Biochemist: An arginine stands out on one helix of this target, a charged side chain right beside a pair of leucines. The protein is a LytTR family transcriptional regulator from Eubacteriales, and the binder is an 88-residue minibinder.

The target sequence is: MTKRSIWYIMMPGTEVKGGETMKIKLESAQLPENEIIIRGDVTSDEVVSVLHLLRKKTSGKILLYKEEEQYIVDANEIVFAEVYGSRLLAYTKSDVYEAKGKLYELKEQLCGYAFVQVNKSTIVNIDCVKSIQAEFSGNYRIKLKERKEGLTLSRKYFKDFKDRI

The starting binder is: NPPPSLDLKGKSLAEQLDAQIYFLDAYRKFMKKIKKKAKKAKKKGEEPDYEKYTEKVKDYIEKNYGGDPEGQKLFMKFYMQWLKRELQ

Predicted structure:
């Protein structure tokens, strides 16, 4: 997807159903903070896509830990996270950090990003998935674009994974 | 686990987007089931059981948004907008 200014994304477009267009309107106002207002069929694929684009462009920071230091990490940099023993580890392209809390809490923090749970102990950013390969066991092996670790996509989680592609 | 609250006071833009995206995904996933049932009934030449769908929506809202009045209101509003289009 090409990078464009927000105003380009809000321009009218062609809908399959016909007659619907997305418009951009700027209104001057004296507000304590600026607002973005989306009106119309806000449950549509078009609006959801715009929200995801805005989310990718906003700074989503997560506090992670390595040794005795705290790191402010962009959520977009996380490739996957997994429970290892009593620890929750978050993997970026080049580093491994510890996250505080439970896997489900981290997943909730990342709910605006393309994360999906792939087994009981692992969530992955779908944008970082290179391929999946069926295994004889009925599970799938996930290969990642930027890391060598393979992840297991178990049968129980396959539907959720497919729904997020 | 309950979904993120739609009480957005004090939340950053990123947090607000997270909550809204999660809410829309949950709503759309739930409604996929309802729309499938309605389509199946129409294929049989039957009237979809909209009263039963409304009961299912109320039950879902109670279970998942019991502590989130904004989420309750918005979920019902989206459902009622869909229902209005269905009955036209």
């Amino acid at each position: 997807m090409t990078k464009r200014s927000i105003w380009y994304i809000m321009m009218p477009g062609t809908e399959v159903k016909g007659g619907e267009t997305m418009k951009i309107k700027l209104e001057s106002a004296q507000l304590p903070e600026n607002e973005i207002i989306i009106r119309g069929d806000v449950t549509s694929d078009e609006v959801v896509s715009v929200l995801h684009l805005l989310r990718k462009k906003t700074s989503g920071k997560i506090l992670l830990y390595k040794e005795e230091e705290q790191y402010i990490v962009d959520a977009n940099e996380i490739v996957f996270a997994e429970v290892y023993g009593s620890r929750l580890l978050a993997y970026t392209k080049s580093d491994v950090y510890e996250a505080k809390g439970k896997l489900y809490e981290l997943k909730e923090q990342l709910c605006g990003y393309a994360f999906v749970q792939v087994n009981k102990s692992t969530i992955v950013n779908i944008d970082c998935v290179k391929s999946i390969q069926a295994e004889f066991s009925g599970n799938y092996r996930i290969k990642l674009k930027e890391r060598k670790e393979g992840l297991t996509l178990s049968r129980k989680y396959f539907k959720d994974f497919k729904d997020r592609i | 686990n309950p979904p993120p609250s739609l009480d957005l006071k004090g939340k950053s833009l990123a947090e607000q987007l997270d909550a809204q995206i999660y809410f829309l995904d949950a709503y759309r996933k739930f409604m996929k089931k309802i729309k499938k049932k309605a389509k199946k009934a129409k294929k049989k030449g039957e009237e979809p059981d909209y009263e039963k769908y409304t009961e299912k929506v109320k039950d879902y809202i109670e279970k998942n948004y019991g502590g989130d009045p904004e989420g309750q209101k918005l979920f019902m509003k989206f459902y009622m907008q869909w229902l209005k289009r269905e009955l036209q």

How do they meet?

Structural biologist: Every structure and outcome here is a model's prediction, plausible but untested by experiment. Binder helix 1 supplies most of the interface. Its D18 forms a salt bridge with that arginine, target R55, while its L17 and I21 lie against the surrounding helix. Farther along, binder R28 pairs with target D45 and hydrogen-bonds to the backbone of target T43. Each step starts from the best design so far, the parent.

Biochemist: What does L8F do, in the binder's opening loop?

Structural biologist: The modelled interaction stays about the same, so the parent is kept. The pose shifts, but neither leucine nor phenylalanine keeps a contact with the target.

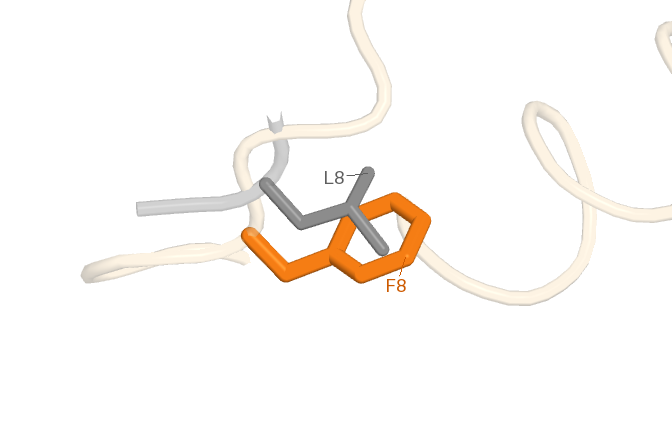
L8F, with the old binder laid onto the new pose, the old side chain gray and the new one orange; target residues, blue in close-ups, are too distant to be drawn here. Here and below, any dashes link polar atoms that lie close in one sampled model; the text counts only contacts that most of the models share.

Biochemist: And A14G, in helix 1?

Structural biologist: That strengthens the modelled interaction and becomes the parent. Alanine only grazes target R55, T58 and S59, whereas glycine makes a backbone hydrogen bond to R55. Binder L17 also gains target L51. Removing the methyl group probably lets the helices settle closer, which could repay glycine's usual cost to helix stability.

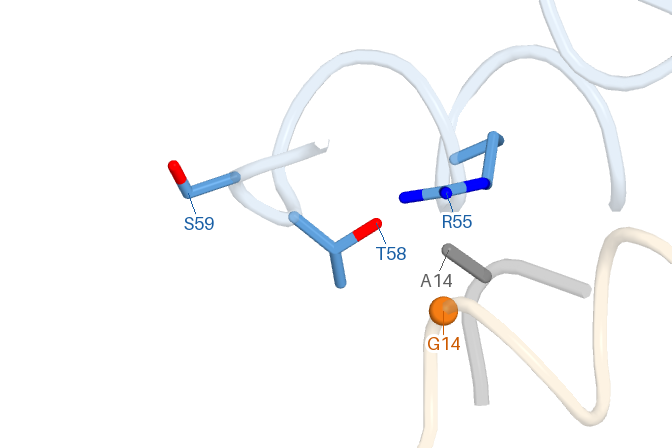
A14G with target R55, T58 and S59.

Biochemist: Two turns along, what about Y22E?

Structural biologist: The modelled interaction gets weaker, and tyrosine stays. Its ring rests on target C111, while glutamate finds no lasting partner. The pose moves too, separating binder L17 from target L51 and binder I21 from target G112. A shorter, charged side chain seems a poor replacement for that broad surface.

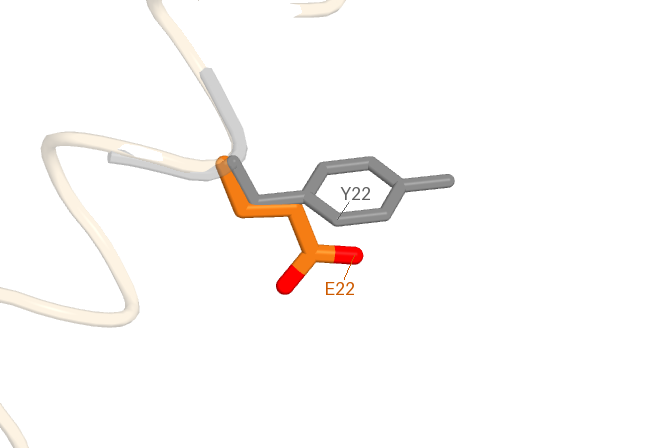
Y22E, with the old binder laid onto the new pose and no target residue near enough to draw.

Biochemist: How does F78H fare, over in helix 3?

Structural biologist: There is no real change in the modelled interaction, and the parent stands. Phenylalanine covers target V42 and T43; histidine keeps only T43. A smaller, more polar ring appears tolerable beside this loop.

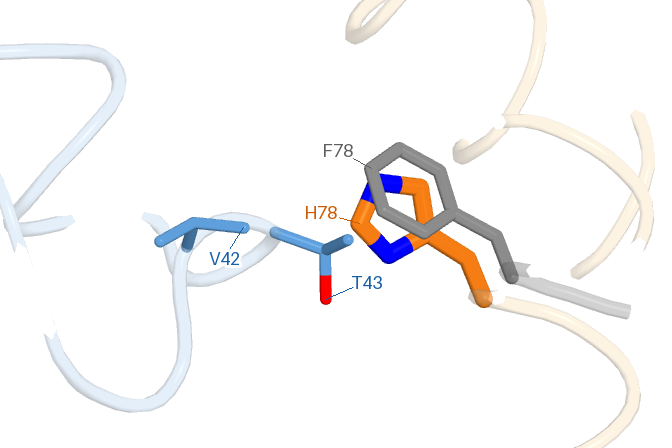
F78H with target V42 and T43.

Biochemist: Suppose both helices change, with G14Q/F78V.

Structural biologist: The pair weakens the modelled interaction and is dropped. Glutamine lies against target R55 and hydrogen-bonds to the backbone of target G60, but glycine's bond to R55 is gone. Valine keeps target T43 and loses V42. Binder I21 gains R55, yet binder L17, Y22 and R28 lose their packing against target L51, C111 and D45, respectively. Since histidine also loses V42 without harm, I suspect the glutamine, though neither substitution is isolated.

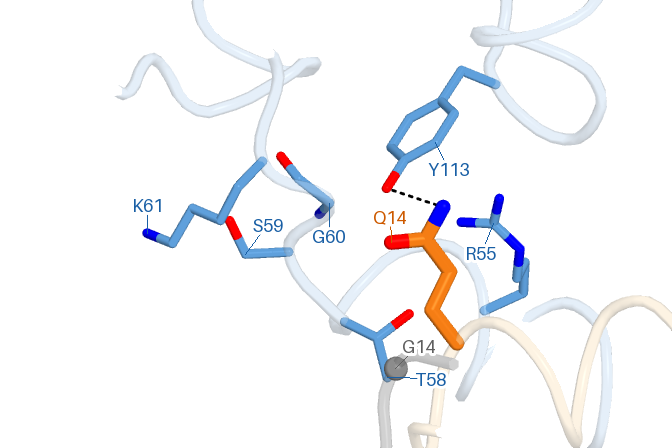
G14Q with nearby target residues, including R55, T58 and G60.

Biochemist: What happens with L17A/L24F, both on helix 1?

Structural biologist: The modelled interaction becomes far weaker, so both leucines stay. In the parent, L17 meets target L51, L54 and R55, and L24 meets target T43 and V48. The variant cannot be placed reliably, so its contacts are unknown. Alanine may leave a hydrophobic gap, phenylalanine may crowd its neighbours, or both.

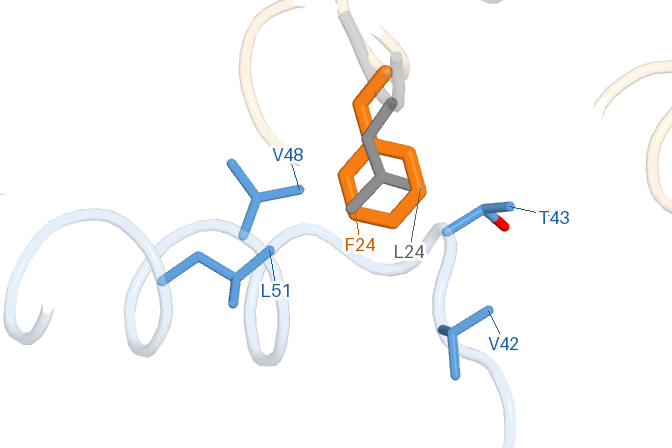
L24F with target V42, T43, V48 and L51.

Biochemist: And L13G/L17S, near the start of that helix?

Structural biologist: This also gives a much weaker modelled interaction and is discarded. The parent's L13 leans on target T58, next to the patch that binder L17 covers. The variant has no trustworthy pose, but glycine and serine plausibly remove too much nonpolar surface, and both favor a helix less than leucine does.

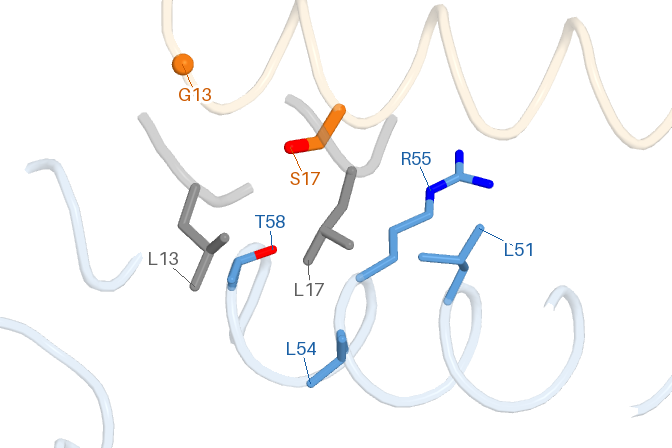
L13G/L17S with target L51, L54, R55 and T58.

Biochemist: What does K56M do in helix 2?

Structural biologist: It leaves the modelled interaction essentially level and isn't carried forward. Neither lysine nor methionine steadily engages the target from there.

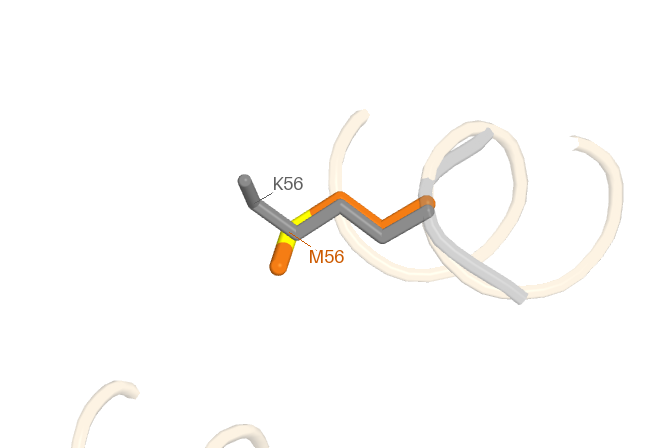
K56M, with the old binder laid onto the new pose and no target residue within drawing range.

Biochemist: Back on helix 1, how about L17V/I21L/Y27H?

Structural biologist: The modelled interaction weakens sharply, and the parent remains. Valine still reaches target L51, L54 and R55. Leucine at 21 keeps target L51 and H52 and trades G112 for R55, while histidine only brushes target T43, where tyrosine sits firmly. The pose shifts, costing binder G14 its hydrogen bond, binder Y22 its contact with target C111, and binder L24 its contact with target V48. Modest changes of shape may together misalign the helix, but I can't single one out.

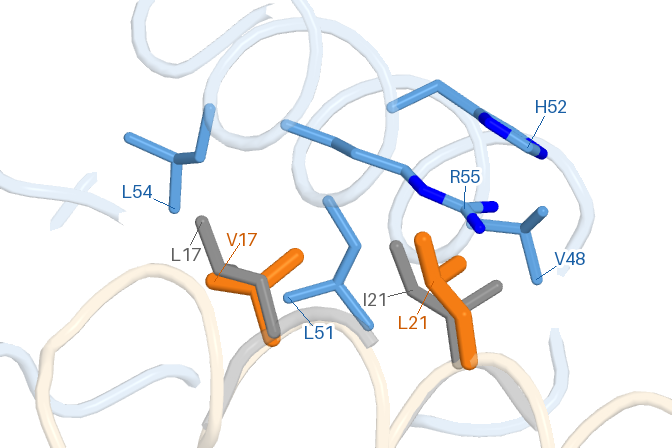
L17V/I21L with target V48, L51, H52, L54 and R55, the old binder laid onto the new pose.

Biochemist: What comes of changing two neighbours, L24I/D25L?

Structural biologist: A stronger modelled interaction, and a new parent. Isoleucine keeps target T43 but gives up V48. Position 25 only skims target V48 and C111, as either aspartate or leucine. Binder R28 moves its packing from target D45 and V48 to T43. Removing a charge near nonpolar surface might help, but the contacts don't clearly explain the gain.

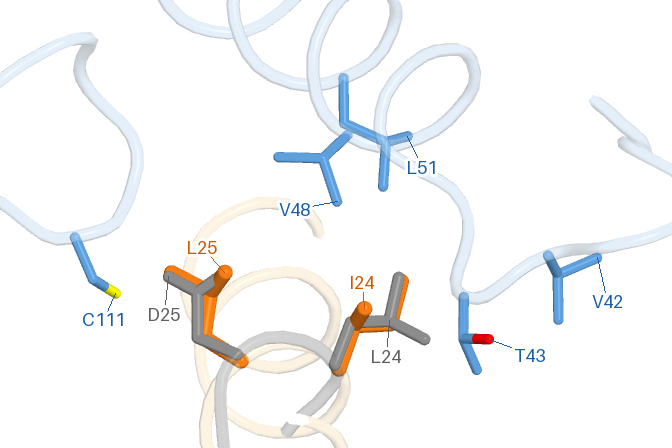
L24I/D25L with target V42, T43, V48, L51 and C111.

Biochemist: Then what does the reversal I24L do, with L25 in place?

Structural biologist: It makes the modelled interaction weaker, so I24 is retained. Leucine adds target V48 to T43, and binder R28 again lies against target D45 and V48, but binder K32 now approaches target K159, a like charge. That repulsion may offset the added packing. This step does isolate a preference for isoleucine in this background, even though leucine touches more of the target.

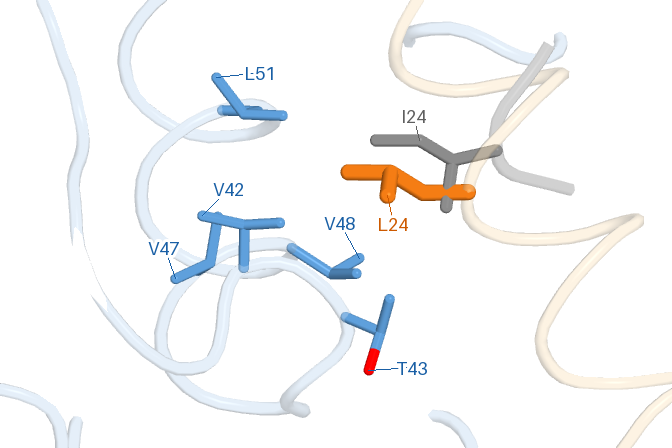
I24L with target V42, T43, V47, V48 and L51.

Biochemist: What about I21T/F23L/Q81N, spanning helices 1 and 3?

Structural biologist: The modelled interaction gets stronger, and all three enter the parent. Threonine keeps target G112 but lets go of L51 and H52, while binder L25 now settles against target V48. Binder positions 23 and 81 have no stable target contact before or after. A subtle reseating of the helix is possible, though no single substitution can take the credit.

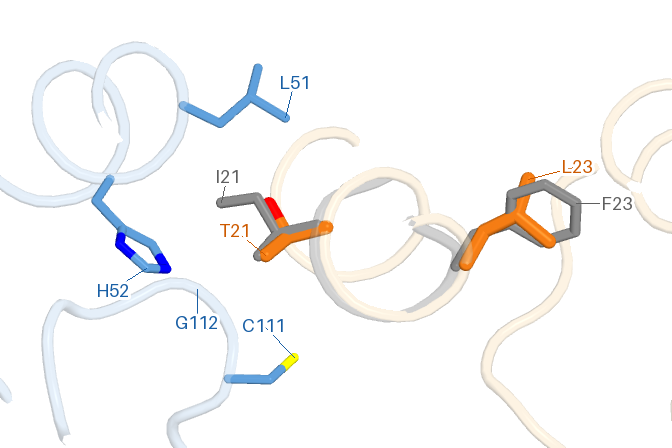
I21T/F23L with target L51, H52, C111 and G112.

Biochemist: And G14Y/Y27Q, at opposite ends of the site?

Structural biologist: Together they greatly weaken the modelled interaction, and neither is kept. The parent has G14 bonded to target R55 and Y27 against target T43; the variant's placement is too uncertain to read. Tyrosine may obstruct the close approach at 14, consistent with the alanine and glutamine variants there, but losing the ring at 27 could also matter.

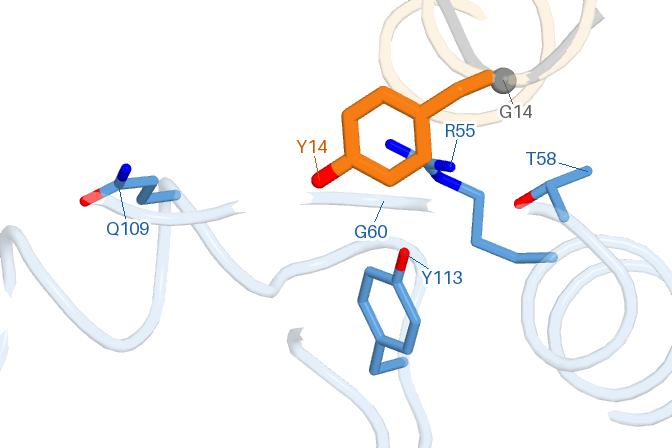
G14Y with target R55, T58, G60, Q109 and Y113, the variant laid onto the earlier design's pose.

Biochemist: What if position 21 alone goes back, with T21I?

Structural biologist: The modelled interaction is about as strong as before, so the parent keeps threonine. Isoleucine recovers target L51 and H52 alongside G112, while binder L25 loses target V48, perhaps an even trade. That suggests the earlier gain owes something to F23L, Q81N or both, by a route the contacts don't reveal.

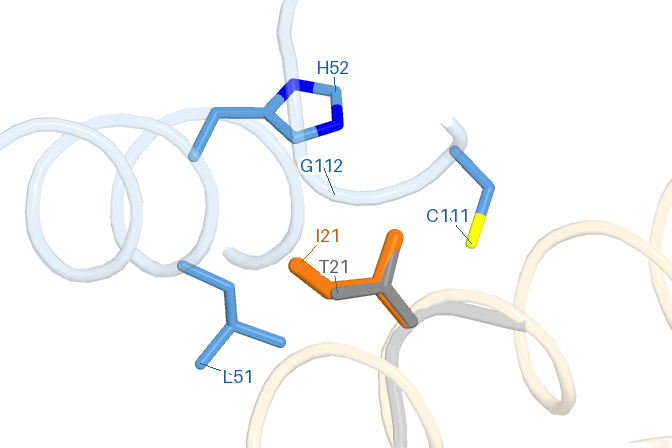
T21I with target L51, H52, C111 and G112.

Biochemist: How does L13S/R85K turn out, in helices 1 and 3?

Structural biologist: The modelled interaction is far weaker, and the parent holds. Serine loses leucine's contact with target T58, and lysine loses arginine's glancing touch on target D41. Binder G14 no longer hydrogen-bonds to target R55, and binder D18 stops packing against it. Binder T21 moves from target G112 to R55, while binder I24 and R28 gain target V42 and V48, respectively. L13 may brace this end of the helix, although it never changes alone.

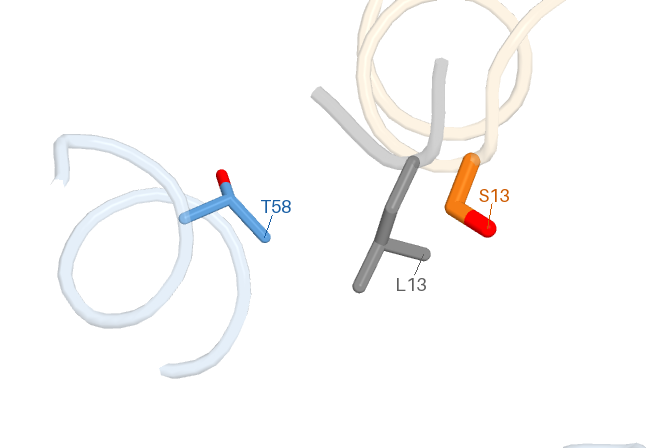
L13S with target T58.

Biochemist: Which design comes out best overall?

Structural biologist: The one carrying A14G/I21T/F23L/L24I/D25L/Q81N. Its modelled interaction is far stronger than the starting binder's, and its interface is predicted with confidence.

Its sequence is: NPPPSLDLKGKSLGEQLDAQTYLILAYRKFMKKIKKKAKKAKKKGEEPDYEKYTEKVKDYIEKNYGGDPEGQKLFMKFYMNWLKRELQ

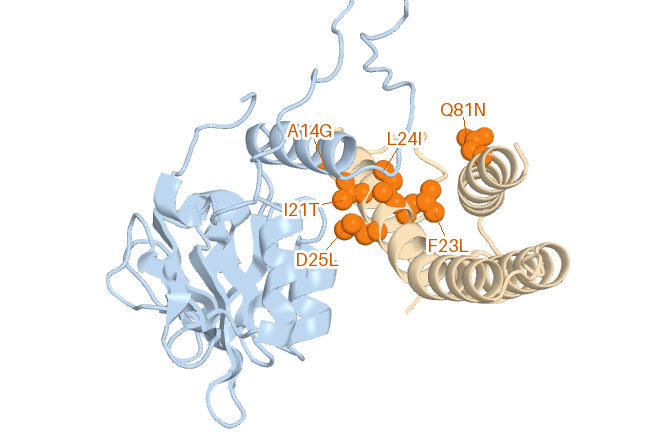
The final complex, with the target pale blue, the binder pale orange and side chains that differ from the start as orange spheres.

Biochemist: So what does this target want from a binder?

Structural biologist: The predictions favor a helix fitted closely around target R55, with binder G14 offering a backbone hydrogen bond and D18 a salt bridge. Leucines flank them, at 13 against target T58 and at 17 against target L51, L54 and R55. Tyrosine at 22, lying on target E108 and C111, is preferred to glutamate, while 21 accepts threonine or isoleucine.

At the other end, they favor isoleucine at 24 against target T43, accompanied by leucine at 25 against target V48. Binder Y27 and F78 also gather around T43, with histidine tolerated at 78. Binder R28 bonds to the T43 backbone and pairs with target D45, though, like D18, it is never varied.

The predictions argue against bulk at 14 and against smaller or polar replacements at 13 and 17, with the caution that the large losses all come from combined substitutions.